The binder covers a patch of the ribonuclease P protein component from Oceanospirillaceae, where a helix and neighboring strands present hydrophobic side chains bordered by lysines and an arginine.

Target sequence: MSGYSYPKQLRLLTGRDYNQVFSHSQFKVSGPLGVFIATPNSLSHPRLGFVIAKKKVKLAVDRNRIKRVMRDNYRLNQHKLPSVDIVFIARPGLGTKENLAITKFCNYAWHKLSEQHKKALKSDKHD

The binder is a nanobody with three recognition loops, CDR1 to CDR3, and starts as: QVQLQESGGGLVQPGGSLRLSCAASGFSGTFTNMGWFRQAPGKEREFVAASNSILDEINYADSVKGRFTISTDNAKNTVYLQMNSLNSGDTAVYYCAAATRFVDIFRLRDEADYWGQGTQVTVSS

A model of the two together, with the target as the first chain:
């Protein structure tokens, strides 16, 4: 798979997209490995982006491994997510974690983000 | 259009306390970083304290640790600095800074999008 069609479904594309999530996030899942933040988008599907700084994960091979593991898990579970733009921000120590620990955190995060979105919808309908 | 407005400065005796506030207007989101800097006459502007709302990180200059506390009220787009046990070395104009991009907490001085006009704090007997 190459070109824009497949990567566009998997990731945020522009700095503006990222900044929208940074400054207008409605949903947050924090853990020892990192933080997921998210905000509703106007699309028919979720999107995922990453902030994995060299200061947090020193080796490029680890940064690429983490992105690959998280993208694969996200792709398999995107049906559980509402139409939100999501950014994952790494904490120190993530680079030493096994792939299973990373996917467990992802699965937890998808569940919690979906719950938070459902709560937000119920509040809007009552109002 | 986005504006930062500091308040709460003034004259205080050594050992006293002040609470600074910095309210943002013209911005509908949440700042990723907010912080405080200060500048004494003839000196360069120096870091005091900063808060990162995404990673829940707070950092203080060594000279103020244990005496100053930074806090935020995201609903009001406001950052506070509680200053206790003030001494003459704390006399300065205090500036608020804020960022909307993701910024490392140690990079706020260089990457802030907005600065306030400053509020004078004077500690004298």
């Amino acid at each position: 798979m190459s070109g824009y069609s497949y990567p566009k479904q998997l990731r945020l594309l522009t700095g503006r997209d990222y900044n929208q999530v940074f400054s207008h996030s409605q949903f947050k899942v924090s853990g020892p490995l990192g933080v997921f933040i998210a905000t509703p988008n106007s699309l028919s599907h979720p999107r995922l982006g990453f902030v994995i700084a060299k200061k947090k994960v020193k080796l490029a091979v680890d940064r690429n491994r983490i992105k690959r593991v998280m993208r694969d898990n996200y792709r398999l579970n995107q049906h559980k997510l509402p139409s939100v733009d999501i950014v994952f921000i790494a904490r120190p120590g993530l680079g030493t974690k096994e792939n299973l620990a990373i996917t467990k955190f992802c699965n937890y995060a998808w569940h919690k983000l979906s719950e938070q979105h459902k709560k937000a919808l119920k509040s809007d309908k009552h109002d | 259009q986005v504006q930062l407005q500091e308040s709460g400065g003034g004259l205080v005796q050594p050992g006293g306390s002040l609470r600074l506030s910095c309210a943002a207007s013209g911005f509908s989101g949440t700042f990723t970083n907010m912080g405080w800097f200060r500048q004494a006459p003839g000196k360069e502007r120096e870091f005091v304290a900063a808060s990162n709302s995404i990673l829940d990180e707070i950092n203080y200059a060594d000279s103020v640790k244990g005496r100053f506390t930074i806090s935020t009220d995201n609903a009001k787009n406001t950052v506070y600095l509680q200053m206790n046990s003030l001494n003459s070395g704390d006399t300065a104009v205090y500036y608020c800074a804020a960022a909307t991009r993701f910024v490392d907490i140690f990079r706020l001085r260089d990457e802030a999008d907005y600065w306030g006009q400053g509020t004078q704090v004077t500690v004298s007997s």

Residues are numbered sequentially along each chain, not by an antibody scheme. All structures and binding changes here are computed predictions rather than measurements. Each mutant is built on, and compared with, the best design so far, called the incumbent.

## Mutant 1: positions 27 and 28

Q: In the binder's CDR1, Phe27 grazes target Ser23 and Ser28 grazes target His24. Is changing Phe27 to Leu and Ser28 to Gly predicted to be enhancing, neutral or detrimental?

A: Neutral, so the incumbent stays. Leu27 has no lasting contact, while the Gly28 backbone hydrogen-bonds to His24. Binder Thr30 gains a bond to the Ser23 backbone, and binder Ile54 leaves target Phe22. These gains and losses may be minor or may cancel.

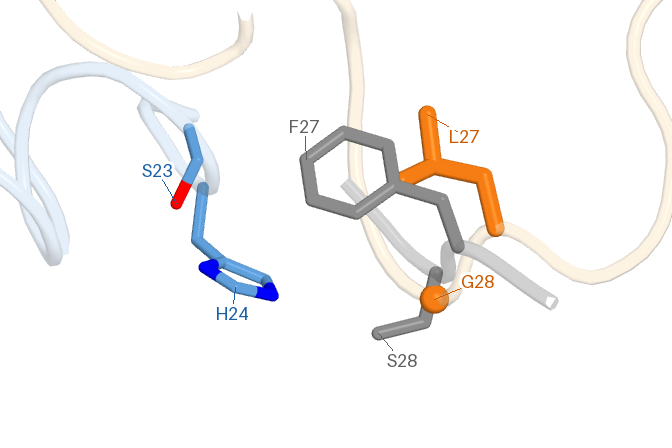
Phe27 to Leu and Ser28 to Gly near target Ser23 and His24, with old side chains gray, new ones orange and target residues blue. These views use one predicted model apiece and draw its polar contacts as dashes; the text follows the consensus of the predictions, so the two can differ.

## Mutant 2: positions 28 and 53

Q: Binder Ser28 brushes target His24, and the backbone of Ser53, in CDR2, hydrogen-bonds to target Lys28. Should I expect Ser28 to Leu with Ser53 to Asp to boost binding?

A: No, expect a decline. Leu28 finds no regular partner, and Asp53 keeps the backbone bond without forming a salt bridge. Binder Arg101 settles against target Asn19, while Ile54 again leaves Phe22. An unpaired charge at 53 could be costly, but either change may be responsible.

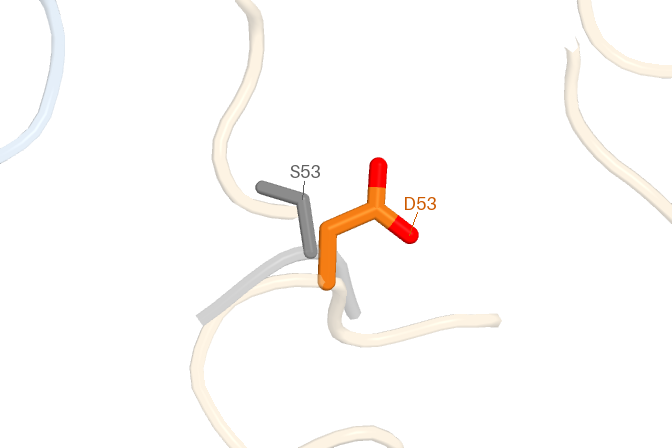
Ser53 to Asp, with no target residue near enough to draw.

## Mutant 3: position 57

Q: Glu57 in the binder's CDR2 forms a salt bridge with target Lys56. Is the Glu57 to Lys mutant predicted to bind more strongly than the incumbent?

A: No, it is predicted to be far weaker. Lys57 cannot be placed with confidence, so its contacts are unknown. The likely trouble is repulsion between the new positive charge and the target's basic residues.

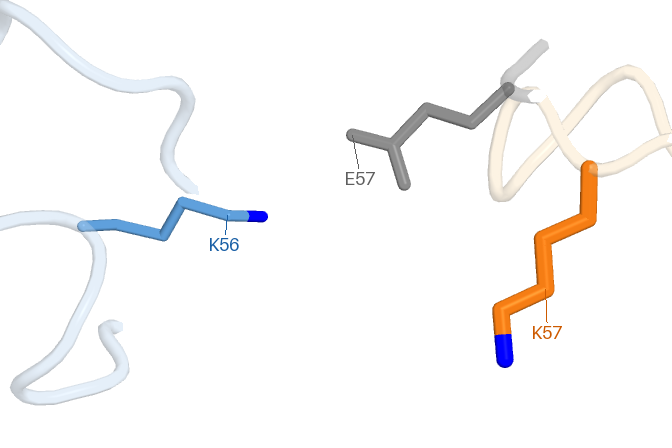
Glu57 to Lys, shown with target Lys56.

## Mutant 4: positions 28 and 55

Q: Binder Ser28 lightly touches target His24. Leu55, in CDR2, rests on target Ile89 and hydrogen-bonds through its backbone to target Arg91. Is Ser28 to Leu with Leu55 to Tyr predicted to bind worse than the incumbent?

A: No, they look comparable, and the incumbent stays. Leu28 makes no stable contact. Tyr55 spreads across target Val35, Lys56, Ile89 and Arg91 and hydrogen-bonds to the Ala90 backbone. However, Glu57 loses its salt bridge and Ile54 loses Phe22, which may offset the ring's wider reach.

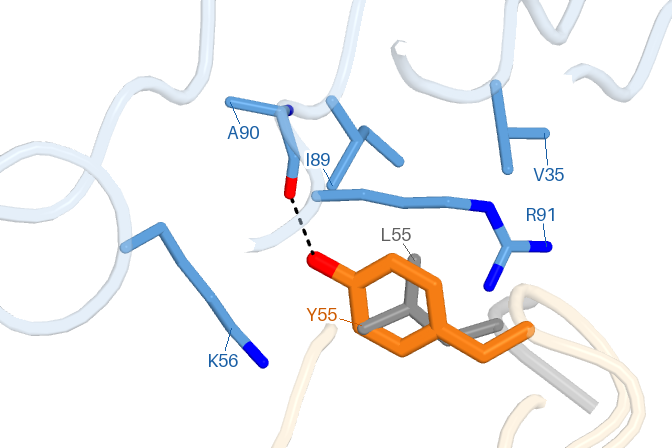
Leu55 to Tyr among target Val35, Lys56, Ile89, Ala90 and Arg91.

## Mutant 5: positions 30 and 100

Q: Binder Thr30, in CDR1, shares a backbone-to-backbone hydrogen bond with target Ser23. Thr100, in CDR3, skims target Phe22 and Ser23. Does changing both Thr30 and Thr100 to Ser improve the modelled fit?

A: Yes, predicted binding improves, and this mutant becomes the incumbent. Both serines keep the old contacts, and Ile54 loses Phe22, so the contacts do not explain the gain. Shedding methyl groups may ease the fit against the helix, though neither change can be credited alone.

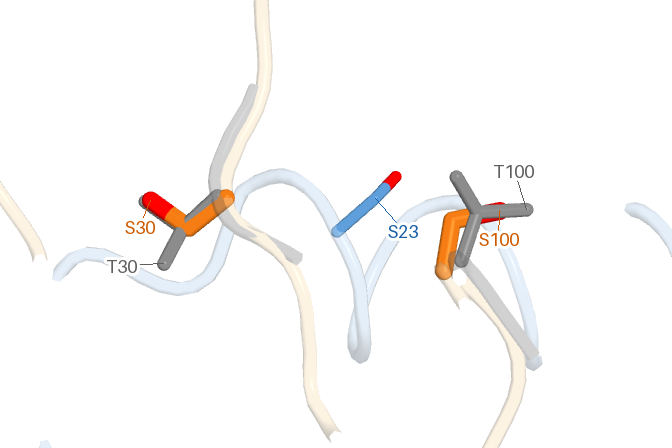
Thr30 to Ser and Thr100 to Ser beside target Ser23.

## Mutant 6: positions 57 and 106

Q: Binder Glu57 pairs with target Lys56, and Phe106, in CDR3, grazes target Lys55. Could Glu57 to Asp with Phe106 to Val weaken the predicted interaction?

A: Unlikely; it should stay similar, and the incumbent stands. The shorter Asp57 only brushes target Lys56 and Arg91, Val106 has no persistent contact, and binder Ile54 slips off Ile89. Keeping a negative charge at 57 may matter more than keeping that particular salt bridge.

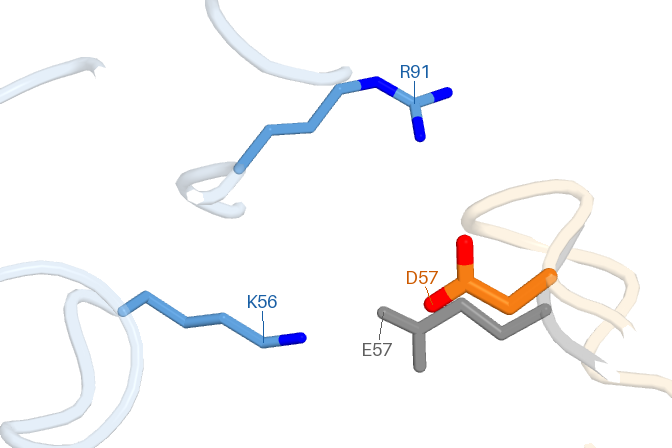
Glu57 to Asp near target Lys56 and Arg91.

## Mutant 7: position 53

Q: Binder Ser53 holds target Lys28 through a backbone hydrogen bond. How would you classify the predicted effect of Ser53 to Tyr: enhancing, neutral or detrimental?

A: Detrimental. Tyr53 keeps its bond and binder Asp56 gains a salt bridge with target Arg91, but binder Ile54 loses its own backbone bond to Lys28. The bulky ring may disturb how CDR2 lies against this strand.

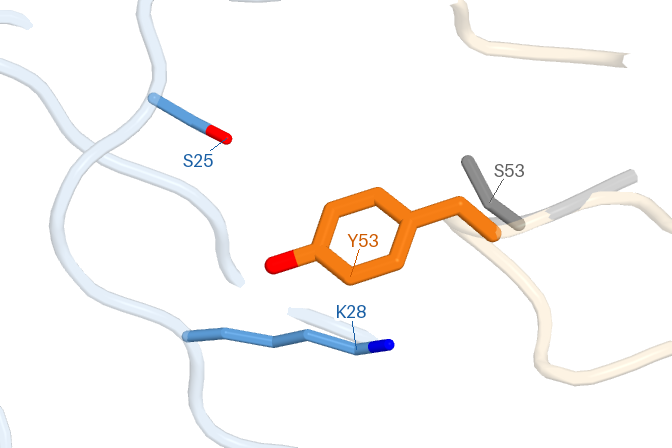
Ser53 to Tyr with target Ser25 and Lys28.

## Mutant 8: position 100

Q: Binder Ser100 sits in light contact with target Phe22 and Ser23. Should I expect Ser100 to Asp to strengthen binding?

A: No, a decline is predicted. Asp100 just reaches target Asn19, Phe22 and Ser23, none of which can balance its charge. Partly shielding a carboxylate from water without a partner is probably unfavorable.

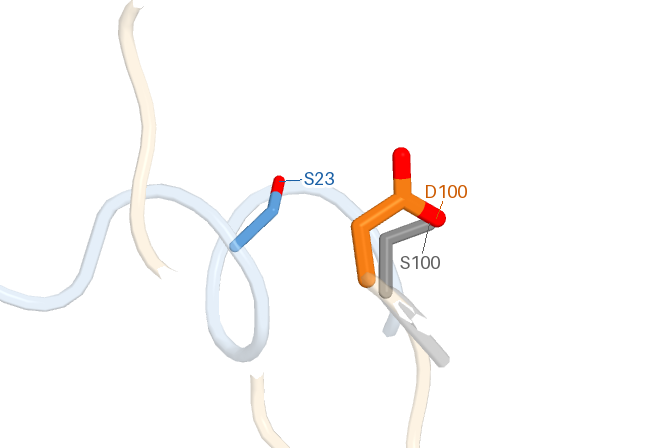
Ser100 to Asp beside target Ser23.

## Mutant 9: position 32

Q: Thr32 in the binder's CDR1 lies against target Phe22. Is the Thr32 to Ser mutant a stronger predicted binder than the incumbent?

A: No, it comes out about equivalent and is not kept. Lacking the methyl group, Ser32 only grazes Phe22, while binder Phe27 now leans on target Ser23. The lost packing may be minor, or the new contact may compensate.

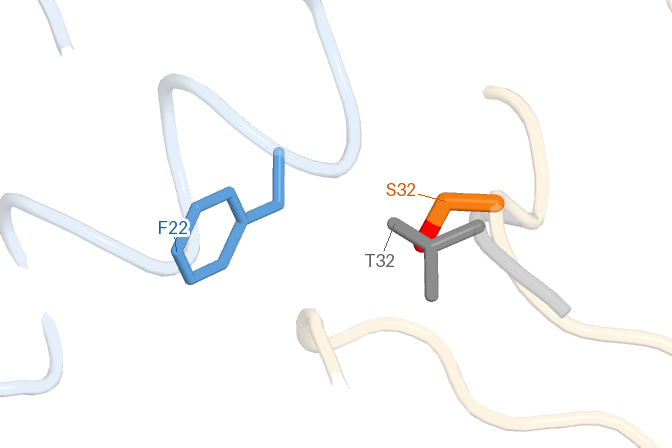
Thr32 to Ser next to target Phe22.

## Mutant 10: position 109

Q: Arg109 in the binder's CDR3 has no consistent contact with the target. Is the Arg109 to Pro mutant predicted to bind worse than the incumbent?

A: No, it is predicted to bind better and becomes the incumbent. Pro109 has no lasting contact either, but the charges rearrange: binder Asp104 gains a salt bridge with target Lys56, and Glu57 switches from Lys56 to target Arg91. Ile54 loses its packing against Ile89. Proline may steady CDR3 in a useful shape, and removing a positive charge may also suit this basic target.

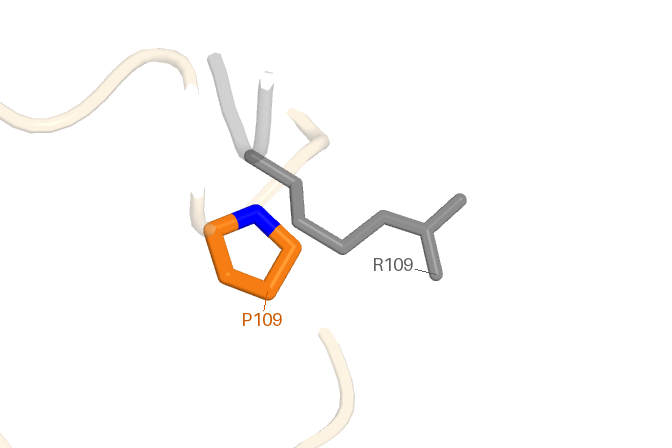
Arg109 to Pro, with no target residue close enough to show.

## Mutant 11: positions 53 and 104

Q: Binder Ser53 has its backbone bond to target Lys28. Asp104, in CDR3, lies against target Lys55 and forms salt bridges with both Lys55 and Lys56. Does Ser53 to Thr with Asp104 to Ser improve modelled complementarity?

A: No, predicted binding worsens greatly. Thr53 retains the backbone bond, but Ser104 merely brushes Lys56. Losing the salt bridges is a plausible cause, although the branched threonine could contribute too.

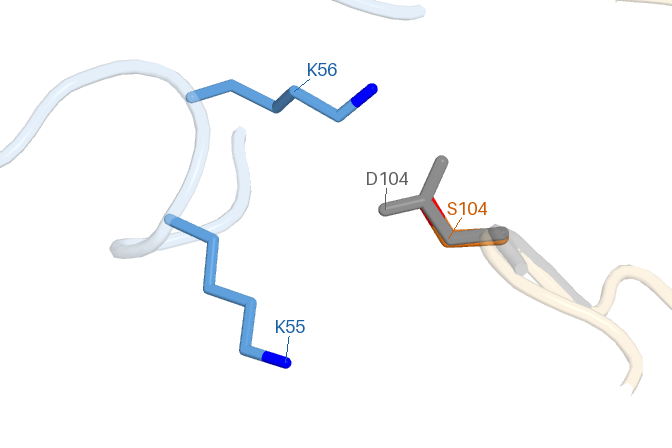
Asp104 to Ser near target Lys55 and Lys56.

## Mutant 12: positions 29 and 104

Q: Binder Gly29, in CDR1, skims target Ser23 and His24, while Asp104 bridges target Lys55 and Lys56. Could Gly29 to Arg with Asp104 to Leu weaken the interaction?

A: Yes, it is predicted to weaken it. Arg29 makes the same faint contacts, and Leu104 nestles against target Ala53 and Lys55 but cannot pair with a charge. Binder Asp56 replaces Glu57 as the partner of Arg91, Ser30 bonds to the target's Ser25 backbone, and Ile54 meets target Val35. These additions apparently cannot make up for the lost acid, the added arginine, or both.

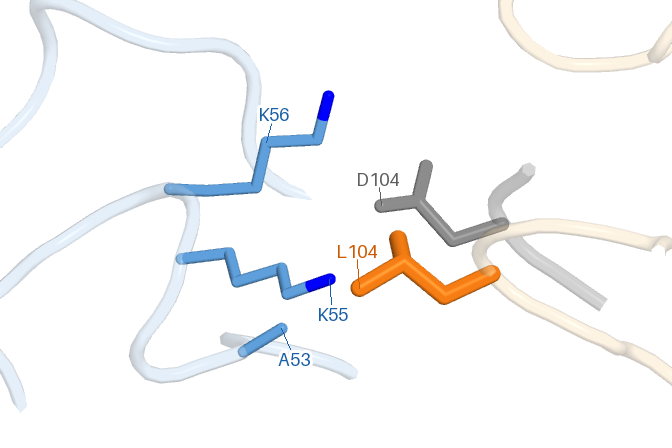
Asp104 to Leu among target Ala53, Lys55 and Lys56.

## Mutant 13: positions 55 and 57

Q: Binder Leu55 covers target Ile89 and bonds through its backbone to target Arg91, which also pairs with Glu57. Is Leu55 to Asn with Glu57 to Gln predicted to be enhancing, neutral or detrimental?

A: Strongly detrimental. Asn55 only grazes Arg91, and Gln57 has no dependable contact. Neutral amides supply neither a hydrophobic surface for Ile89 nor a charge for Arg91, and both losses may count.

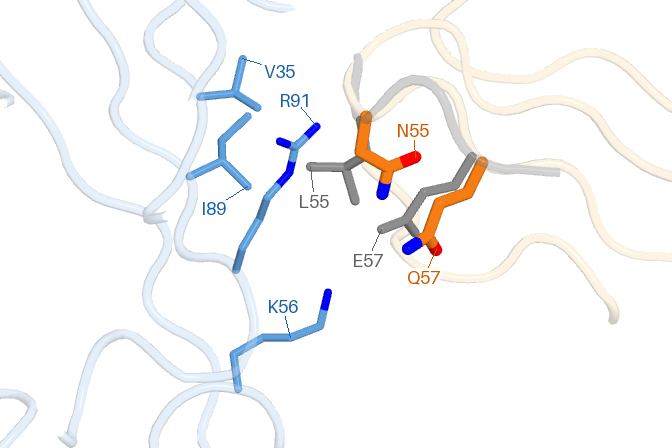
Leu55 to Asn and Glu57 to Gln with target Val35, Lys56, Ile89 and Arg91.

## Mutant 14: positions 102 and 104

Q: In the binder's CDR3, Phe102 sits against target Phe22, Val51 and Ile89, and Asp104 pairs with target Lys55 and Lys56. Should I expect a boost from Phe102 to Trp with Asp104 to Ile?

A: No, expect a steep decline. Trp102 keeps the same hydrophobic partners, but Ile104 hardly reaches target Ala53. Glu57 returns from Arg91 to Lys56, and the Ser100 backbone bonds to Ser23. The missing acid at 104 is again a suspect, though the larger ring may also fit poorly.

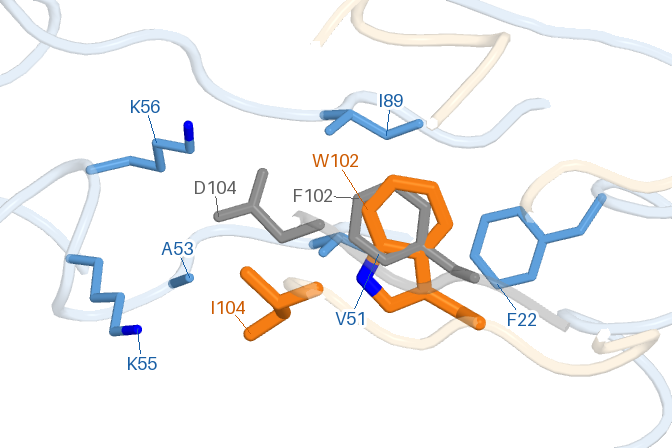
Phe102 to Trp and Asp104 to Ile with target Phe22, Val51, Ala53, Lys55, Lys56 and Ile89.

## Mutant 15: position 53

Q: Binder Ser53 still bonds through its backbone to target Lys28. With Pro109 now present, does Ser53 to Tyr give a stronger predicted binder than the incumbent?

A: No, it is again predicted to be weaker. Tyr53 keeps the backbone bond, and this time Ile54 keeps its bond too, so that loss cannot be the whole explanation. The contacts show no cause, but every replacement tried here is larger than serine, which suggests limited room.

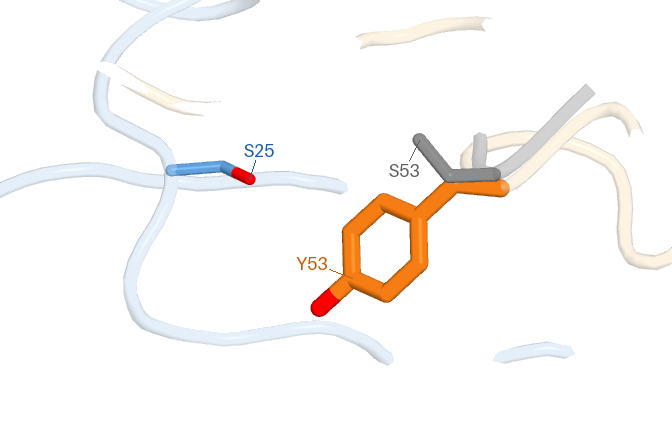
Ser53 to Tyr near target Ser25.

## What the predictions favor

The best design is mutant 10, which carries Thr30 to Ser, Thr100 to Ser and Arg109 to Pro. It is predicted to bind far better than the starting design, with moderate confidence in the modelled interface.

Final sequence: QVQLQESGGGLVQPGGSLRLSCAASGFSGSFTNMGWFRQAPGKEREFVAASNSILDEINYADSVKGRFTISTDNAKNTVYLQMNSLNSGDTAVYYCAAASRFVDIFRLPDEADYWGQGTQVTVSS

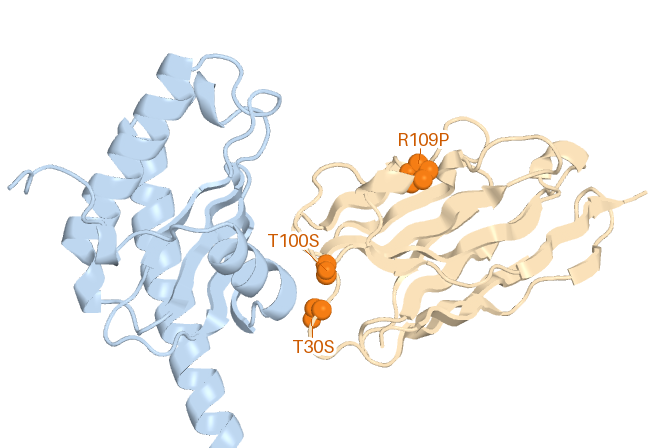
The final complex, with the target pale blue, the binder pale orange and the side chains that differ from the start as orange spheres.

The predictions favor a hydrophobic center flanked by acids. Binder Phe102 covers target Phe22, Val51 and Ile89, supported by Thr32 on Phe22, Ile54 on Ile37 and Leu55 on Ile89. Serine at 32 appears tolerated, as does tyrosine at 55. Around them, binder Asp56 pairs with target Lys28, Glu57 with Arg91, and Asp104 with Lys55 and Lys56. Every mutant that removes the acid at 57 or 104 fares worse, although only Glu57 to Lys is tested alone.

Backbone hydrogen bonds link binder Ser30 to target Ser23, and binder Ser53 and Ile54 to target Lys28. Small, uncharged side chains are favored at binder positions 30, 53 and 100, and proline at 109 seems to help indirectly. The predictions argue against bulk at 53, an acid at 100, a positive charge at 57, and trading the salt bridges at 104 for hydrophobic contact.